A site made mostly of helix gives a binder little backbone to pair with, so recognition has to come largely from side chains. Here those were a mixed lot: leucines, valines, methionines and alanines lay among arginines, asparagines and aspartates. The problem was to cover the nonpolar surface without stranding the polar groups around it.

The target was a septin-type G domain-containing protein from Rodentolepis nana, possibly just one domain of it: MKTLLMRHFMQDLIDVTHTKHYSNYRKNRLADVMQAANFNLQDGRDPLCQLDSERRAHQMKLDKLVEEMNQVYVEKVREREKRLKDSERDLTERIRQMQQQLELEAEDLTNARQTFNDERVAWEMENRDYADVSLLK

The starting design was a 73-residue minibinder that faced the target with its first and third helices: SPAERLRREAYRIMARLERAVYGSDDPIPELRETAIALKRIMADPEVSMNTFRAASLMFTYIREEYPEAARGL

A model of the two together, with the target as the first chain:
């Protein structure tokens, strides 16, 4: 009893502490994200800082272009990977359907062979039965 | 212009995102609506590069920090 209650109490404390710490991290990261998003939306409208900001803006534009090129490249790789995965899925489904059709054809062939064998045995029994009927007479 | 309308919409979404994270006990439903709106802006062919980047930063934040809100997006 006491061990179970202490275990639940300790788990509750761990959960609350983890949640609070993770919430603070998320908020701090949000501030950085909001500052970066706001910078992109506002785009340099202060004329008094333009001389130095133009030099910094060129460097920031180069950094952003490299980042954008990396993002475009990653997105194109992901698109190619998706298309390959979809093609593999499509090919796998076509193979599965072909296997099902081959199984049905094999079953039909097996049934046809059994029918032929049954008819052959019946013909052989009829010839024997004809001879047997002759003897009964 | 369509690009300026999307830029203004991104500003409104920034405010929604901030309110959802700072002011709500259960932010997931509002964050999901916010993520959907951001993805719509990013997919719009009239979006400017600057607005696309801002929306992408906010959407990535939601996907990384609140993955259940971005499920399926």
């Amino acid at each position: 009893m006491k061990t179970l209650l202490m275990r639940h109490f300790m788990q509750d404390l761990i959960d609350v502490t983890h949640t609070k710490h993770y919430s603070n991290y998320r908020k701090n990261r949000l501030a950085d994200v909001m500052q970066a998003a706001n910078f992109n939306l506002q785009d340099g409208r202060d004329p008094l800082c333009q001389l130095d900001s133009e030099r910094r803006a060129h460097q920031m534009k180069l950094d952003k272009l490299v980042e954008e090129m990396n993002q475009v490249y990653v997105e194109k790789v992901r698109e190619r990977e998706k298309r390959l995965k979809d093609s593999e899925r499509d090919l796998t489904e076509r193979i599965r359907q072909m296997q099902q059709q081959l199984e049905l054809e094999a079953e039909d062939l097996t049934n046809a062979r059994q029918t032929f064998n049954d008819e052959r045995v019946a013909w052989e029994m009829e010839n024997r039965d004809y001879a047997d009927v002759s003897l009964l007479k | 212009s369509p690009a300026e309308r999307l830029r203004r919409e991104a500003y409104r979404i920034m405010a929604r995102l901030e309110r959802a994270v700072y002011g709500s006990d259960d932010p997931i439903p509002e964050l999901r609506e916010t993520a959907i709106a951001l993805k719509r802006i990013m997919a719009d062919p009239e979006v400017s590069m600057n607005t696309f980047r801002a929306a992408s930063l906010m959407f990535t934040y939601i996907r990384e920090e609140y993955p259940e809100a971005a499920r399926g997006l």

All structures and binding effects described here are computed estimates that await experimental confirmation. Each variant was made from the best design up to that point, called the parent.

## Variant 1: Y61F

The Y61F form of the binder was predicted to grip the target about as tightly as the parent. In helix 3, Y61 had rested against target R29, L30 and V33 and hydrogen-bonded to the backbone of target R26. Phenylalanine kept the packing in a shifted pose but lost the bond, suggesting that the hydroxyl contributed little. The mutation was not kept.

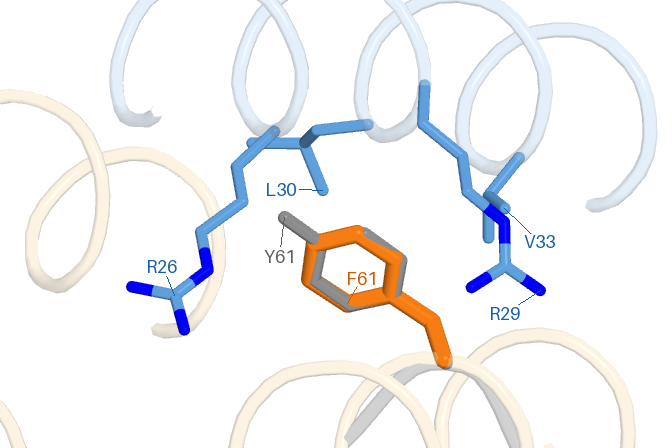
Y61F beside target R26, R29, L30 and V33, with the old side chain in gray, the new one in orange and target residues in blue. Only one of the repeated predictions is pictured each time, with dashes for its possible hydrogen bonds; the text counts only contacts that most of the models share.

## Variant 2: R7Y, Y11Q, M58I

In the modelled complex, the variant carrying R7Y, Y11Q and M58I bound less favorably than the parent and was dropped. In helix 1, R7 had hydrogen-bonded to the backbone of target L41 while Y11 lay against that residue; M58, in helix 3, only grazed target V33 and A37. No reliable pose emerged, so the loss could not be traced to any one mutation.

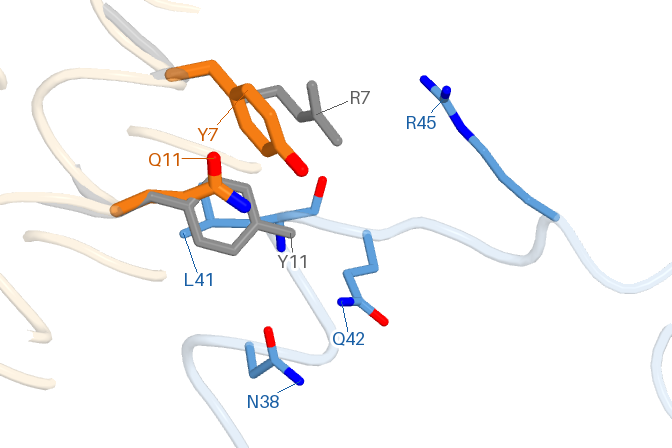
R7Y and Y11Q laid onto the parent's pose, near target N38, L41, Q42 and R45.

## Variant 3: Y11S, N50Q, Y61F

Making Y11S, N50Q and Y61F together was predicted to leave binding essentially untouched. The small S11 retained only a glancing contact with target L41, Q50 lay against target D43 instead of N40, and F61 again lacked the backbone hydrogen bond. As the pose shifted, binder R7 settled against target L41 and binder E18 against target M34, which may have offset the losses. The parent stayed.

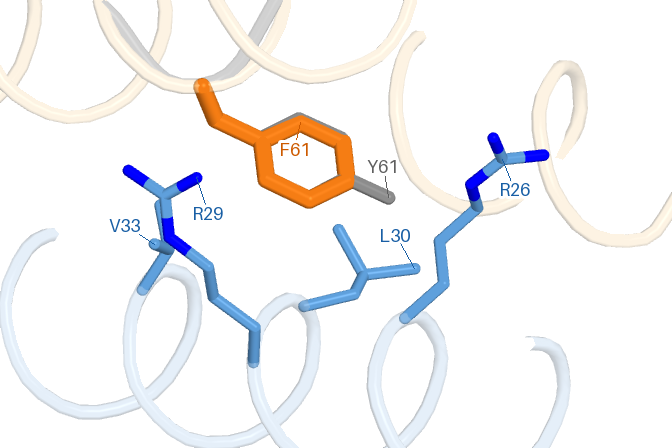
Y61F with target R26, R29, L30 and V33, the parent overlaid on the new pose.

## Variant 4: A10I, M14T, R53P

With A10I, M14T and R53P, predicted engagement of the target waned. Binder A10 had touched target L41, M14 had stretched across target M34, A37, N38 and L41, and R53 had hydrogen-bonded to target N40. Threonine is much shorter than methionine, and proline disrupts helices, so either could have hurt. The variant could not be placed with confidence and was discarded.

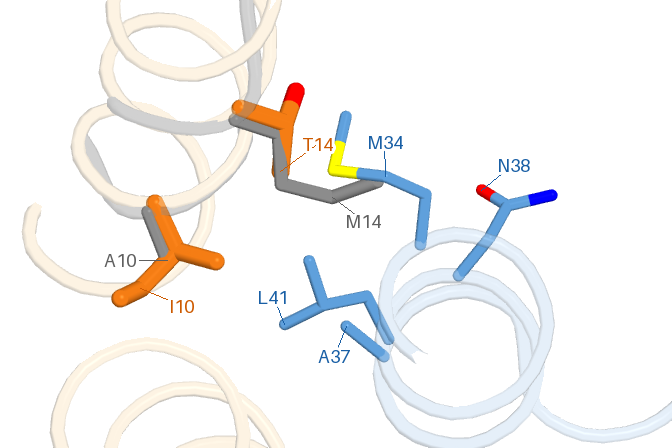
M14T and A10I laid onto the parent's pose, beside target M34, A37, N38 and L41.

## Variant 5: N50H, R53K, A54F

The combination of N50H, R53K and A54F impaired computed binding and was set aside. Along helix 3, N50 and R53 had both met target N40, while A54 sat against target A37 and L41. A phenyl ring may have been too bulky for the alanine's space, but without a dependable pose or a separate test this remained a guess.

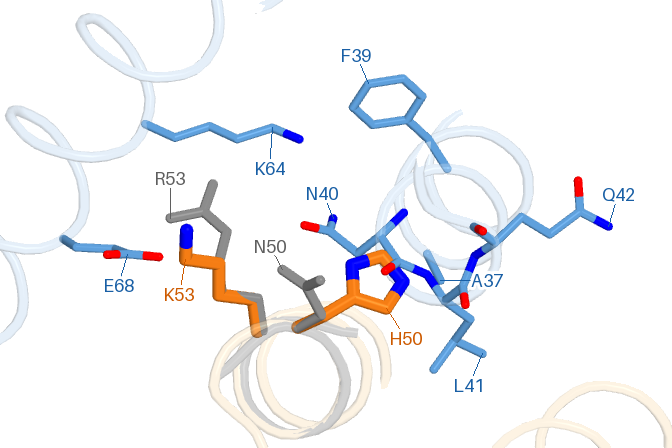
R53K and N50H laid onto the parent's pose, with target residues including F39, N40 and L41.

## Variant 6: E18Q

E18Q yielded a binder expected to hold the target about as firmly as the parent did. The pose moved, but glutamine, like glutamate, merely brushed target L30 and M34 from helix 1. The negative charge apparently mattered little at this fringe position, and E18 was retained.

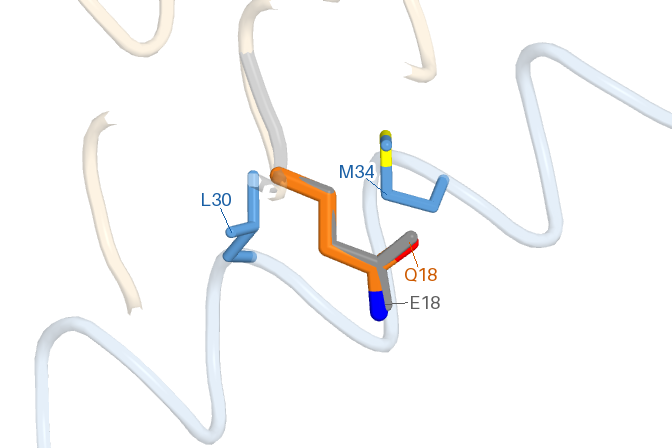
E18Q beside target L30 and M34.

## Variant 7: A10G, Y11W, L57F, Y66M

The form bearing A10G, Y11W, L57F and Y66M was predicted to grip less tightly, and it was not taken further. Binder A10 and Y11 had lain against target L41, L57 against target A36, and the loop residue Y66 against target R26. Glycine might have loosened helix 1, or the larger rings might have crowded the interface; the model was too uncertain to say.

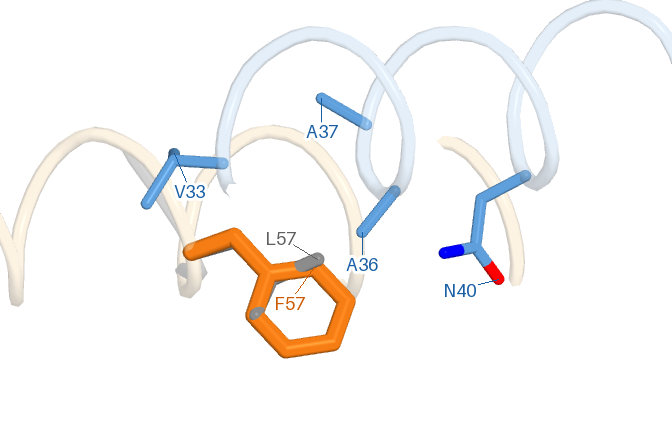
L57F laid onto the parent's pose, near target V33, A36, A37 and N40.

## Variant 8: R53E

In the modelled complex, R53E bound about as favorably as the parent. Arginine had leaned on target N40 and hydrogen-bonded to it, whereas glutamate scarcely reached it. Elsewhere, binder R7 no longer sat near the similarly charged target R45. Either the N40 bond was worth little or its loss was compensated. The mutation was not adopted.

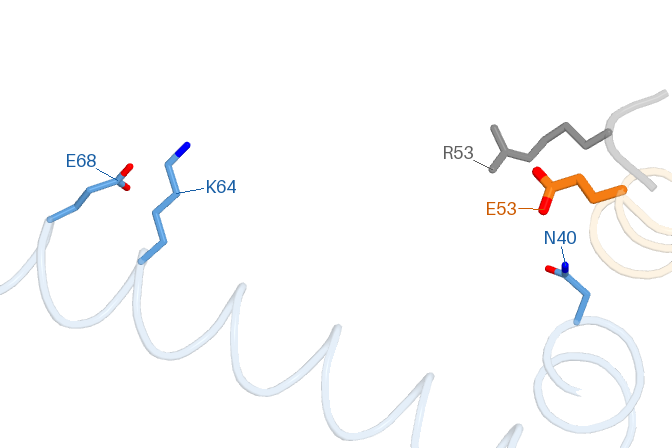
R53E with target N40, K64 and E68.

## Variant 9: R53N, L57S, Y61L

Introducing R53N, L57S and Y61L was predicted to compromise binding, so the parent stood. Each mutation shrank a helix 3 side chain that had touched the target: R53 at target N40, L57 at target A36, and Y61 at target R26, R29, L30 and V33. Reduced coverage of the target helix was a plausible cause, although no trustworthy pose was available to confirm it.

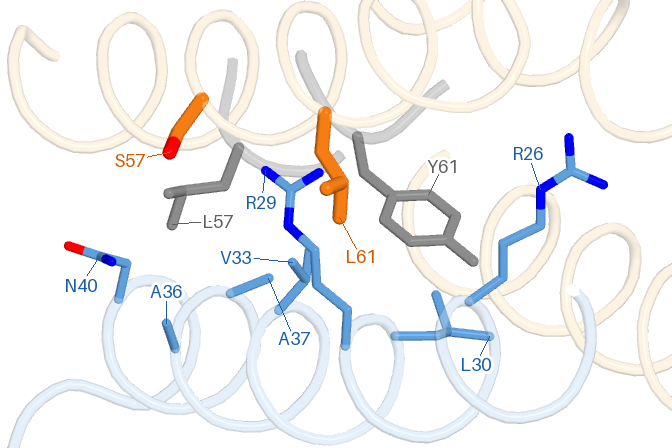
Y61L and L57S laid onto the parent's pose, facing target residues including R29, L30, V33 and A36.

## Variant 10: Y11D, Y22F, M49L, Y61H

With Y11D, Y22F, M49L and Y61H, modelled engagement weakened. Binder Y11 had covered target L41, binder Y22 target K27 and L30, and binder Y61 the patch around target V33; M49 had no lasting contact. Putting aspartate and histidine against largely nonpolar surfaces could have been costly, but the variant's placement was unresolved. None of these mutations was kept.

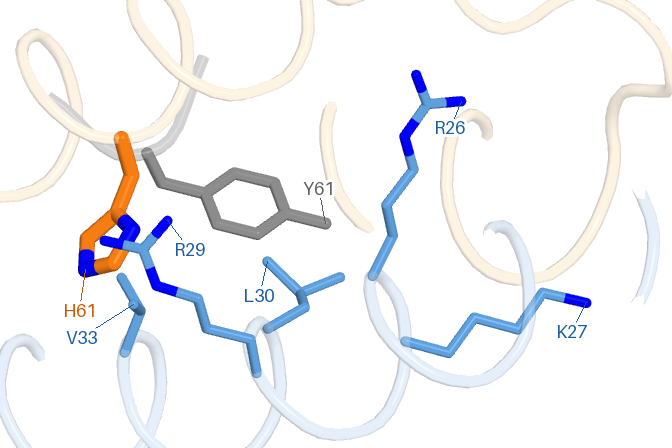
Y61H laid onto the parent's pose, near target R26, K27, R29, L30 and V33.

## Variant 11: E18H

In terms of predicted binding, E18H was about unchanged. Where glutamate had skimmed target L30 and M34, histidine lay against target L13 and M34 and hydrogen-bonded to target T17. The shifted pose also let binder N50 bond to target D43 and separated binder R7 from target R45. These apparently favorable contacts did not explain the flat outcome, and the parent remained.

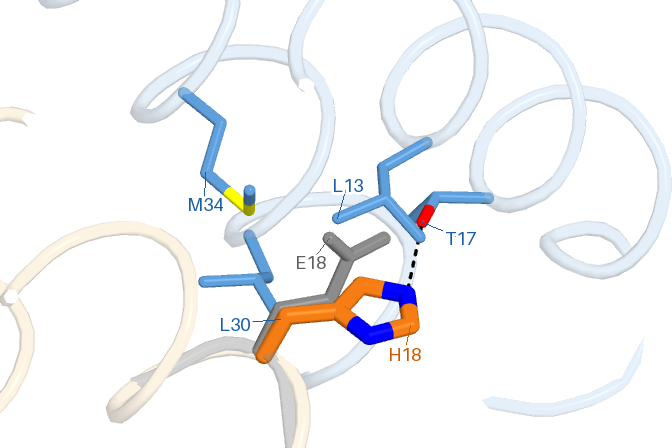
E18H with target L13, T17, L30 and M34.

## Variant 12: R7W, Y61L, E65D

R7W, Y61L and E65D yielded a binder computed to grip less firmly than the parent, and it was rejected. Gone were the arginine that had bonded to the backbone of target L41 and the ring over target L30 and V33. Binder E65, which had contacted target R26 and formed a salt bridge with target R29, was shortened. With no credible pose, any of these could have been responsible.

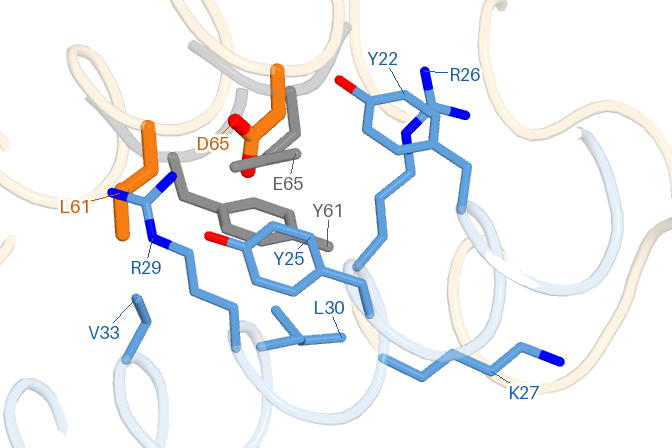
Y61L and E65D laid onto the parent's pose, with target residues including R26, R29, L30 and V33.

## Variant 13: A10L, Y11R, Y61F, E65L

The form carrying A10L, Y11R, Y61F and E65L was predicted to grip the target more tightly, and it became the parent. In helix 1, L10 and R11 both lay against target L41, and R11 added a hydrogen bond to target N38. F61 preserved the ring's packing. L65 gave up the salt bridge to target R29 but kept the backbone hydrogen bond to target R26 and nestled among target Y25, R26 and R29.

The pose shifted, parting binder M14 from target N38 and binder T51 from target L41. Leucine may have suited position 65 because a tyrosine ring and the aliphatic stems of arginines make a fairly nonpolar surface, but no variant isolated its contribution.

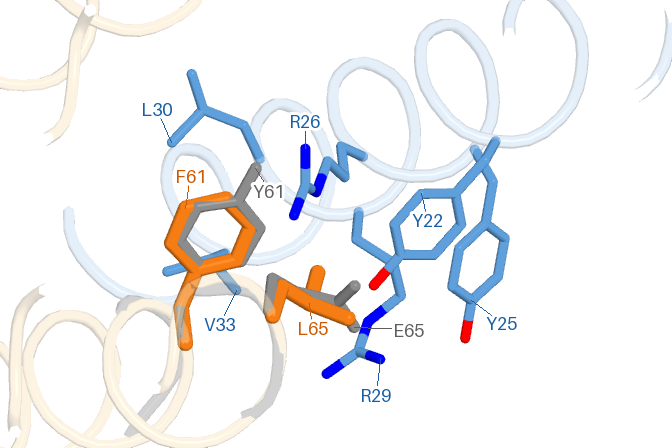
Y61F and E65L with target Y22, Y25, R26, R29, L30 and V33.

## Variant 14: E46M

In the computed complex, E46M bound about as favorably as its parent. Neither glutamate nor methionine made a persistent contact with the target from this binder loop, which probably explained the indifference. The mutation was not carried forward.

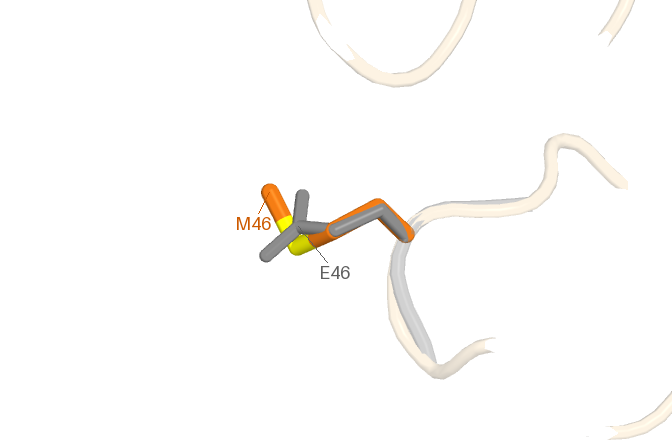
E46M, with no target residue close enough to be drawn.

## Variant 15: Y22E, F61L, L65F

Making Y22E, F61L and L65F was predicted to compromise binding severely. Binder Y22 had rested on target K27 and L30 and bonded to the K27 backbone, while F61 and L65 together covered target Y25, R26, R29, L30 and V33. Removing rings at 22 and 61 while adding bulk at 65 may have spoiled the fit across this patch. The variant found no convincing pose and was abandoned.

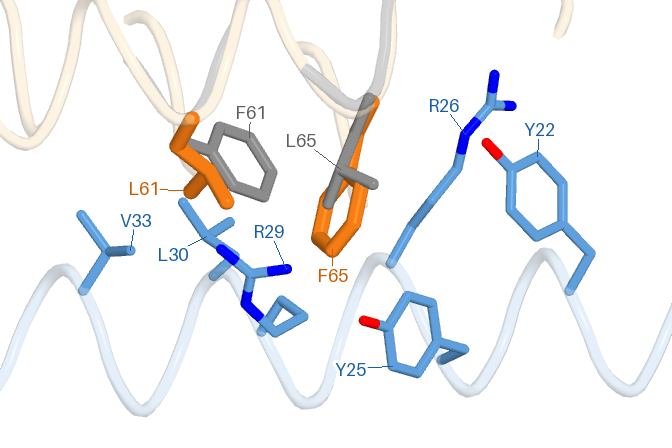
L65F and F61L laid onto the parent's pose, near target residues including Y25, R26, R29 and V33.

## Variant 16: E64R

With E64R, predicted engagement of the target intensified. Glutamate, late in helix 3, had formed a salt bridge with target R29. Arginine reached a different stretch, lying along target M69, N70 and Y73 and hydrogen-bonding to N70. Its long stem and hydrogen-donating tip probably suited this mixed surface. Binder V21 also gained contact with target K27 and binder L57 with target V33, although binder R53 now approached the like charge of target R55. This variant became the parent.

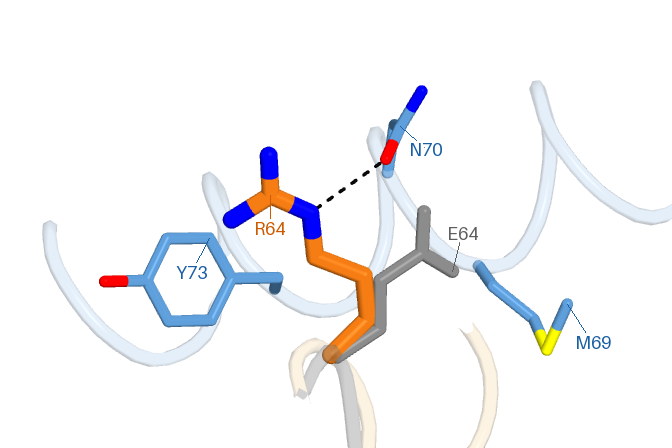
E64R beside target M69, N70 and Y73.

## Variant 17: R7K

Computed binding was greatly impaired by R7K, and arginine was retained. Lysine still touched target L41 and bonded to its backbone, so the local contacts did not explain the drop. The pose shifted, however: binder E18 met target M34, binder R53 left target R55, and binder L57 and F61 lost target V33 and M69, respectively. Arginine may have helped set an orientation that kept helix 3 seated.

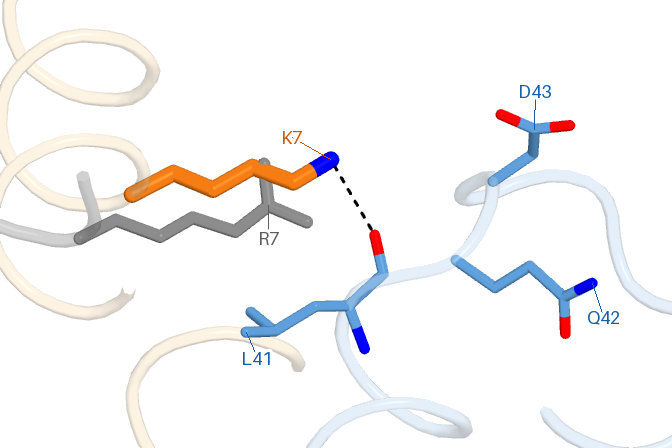
R7K with target L41, Q42 and D43.

## Variant 18: M14V

M14V yielded a binder predicted to grip far less firmly than the parent, and it was discarded. Methionine had spanned target M34, A37 and L41; in a shifted pose, valine met target F39, N40 and L41. Binder R7 and L10 both left target L41, the former for a salt bridge with target D46 and the latter for target P47. The short, branched valine probably could not fill methionine's space, and the rearranged contacts appeared to be a poor substitute.

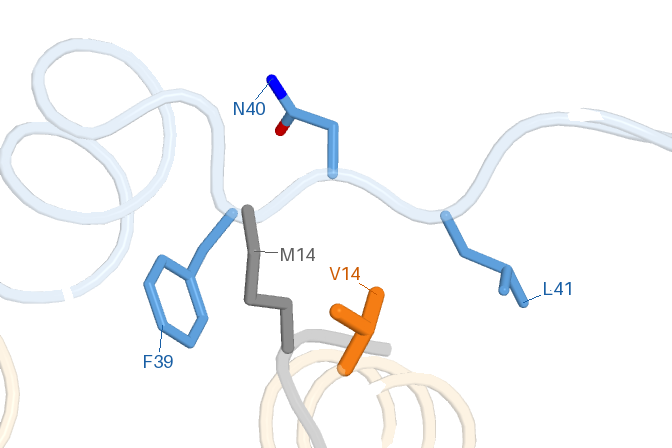
M14V beside target F39, N40 and L41.

## Variant 19: M49E, N50L, R53E

In the modelled complex, the variant with M49E, N50L and R53E bound more favorably than the parent and replaced it. Position 49 still had no stable contact. L50 extended its packing beyond target N40 to R45 and P47 and made a backbone hydrogen bond with N40. E53 also bonded to target N40, and the like-charge pairing with target R55 disappeared. Binder L57 exchanged target A36 for target L65, and binder L17 lost target M34.

Both the wider packing and the relief of repulsion could have helped. R53E alone had been neutral in the starting design, so any benefit from it presumably depended on the other changes.

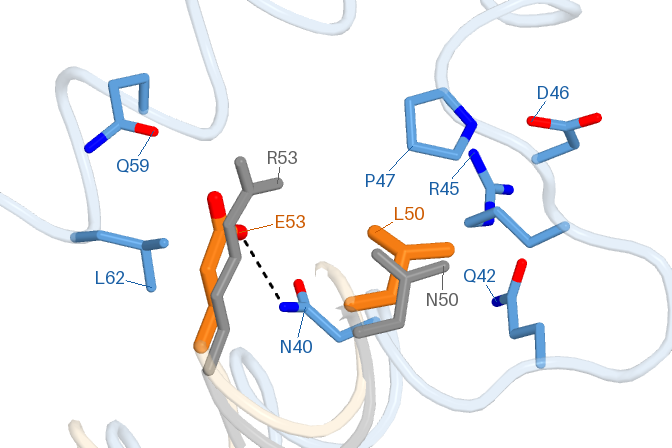
N50L and R53E with target residues including N40, R45 and P47.

## What the target wants from a binder

The best design was variant 19, which carried A10L, Y11R, M49E, N50L, R53E, Y61F, E64R and E65L. It was predicted to bind far better than the start, through a confidently modelled interface.

Its sequence was: SPAERLRRELRRIMARLERAVYGSDDPIPELRETAIALKRIMADPEVSELTFEAASLMFTFIRRLYPEAARGL

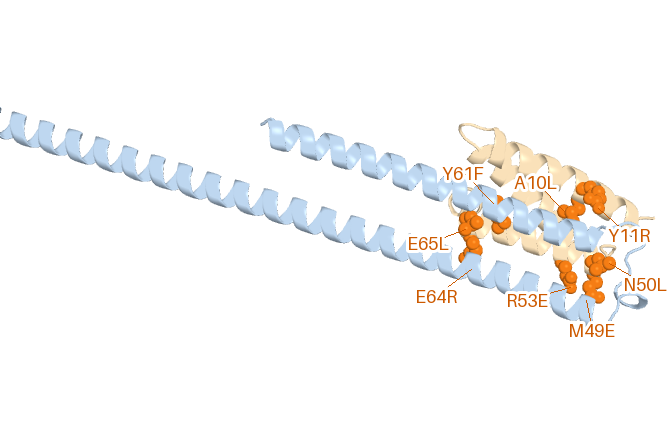
The whole final complex, with the target in pale blue, the binder in pale orange and the side chains that differ from the start as orange spheres.

On helix 1, the predictions favored surrounding target L41 with R7, L10 and R11, assisted by the small A54 from helix 3. In the final model both arginines bonded to the L41 backbone, and R7 also formed a salt bridge with target D43. The clearest preferences were for arginine at 7 and a long, flexible methionine at 14, over target M34 and A37. Binder L17, V21 and Y22 covered target L30, though none was tested alone.

On helix 3, they favored an aromatic ring at 61, with or without a hydroxyl, and an arginine at 64 reaching target M69, N70 and Y73. E64R was the only predicted gain traced to a single mutation. Leucines at 50 and 65, lying against target arginines and their neighbors, and glutamate at 53 were favored only within combinations. The substitutions tried at 18 and 46 made little difference.

The predictions argued most directly against lysine at 7 and valine at 14, however conservative those swaps look. With less certainty, because the mutations came in groups, they also disfavored removing the ring at 22 or 61, putting a bulky residue at 54, and introducing proline or glycine into the contacting helices.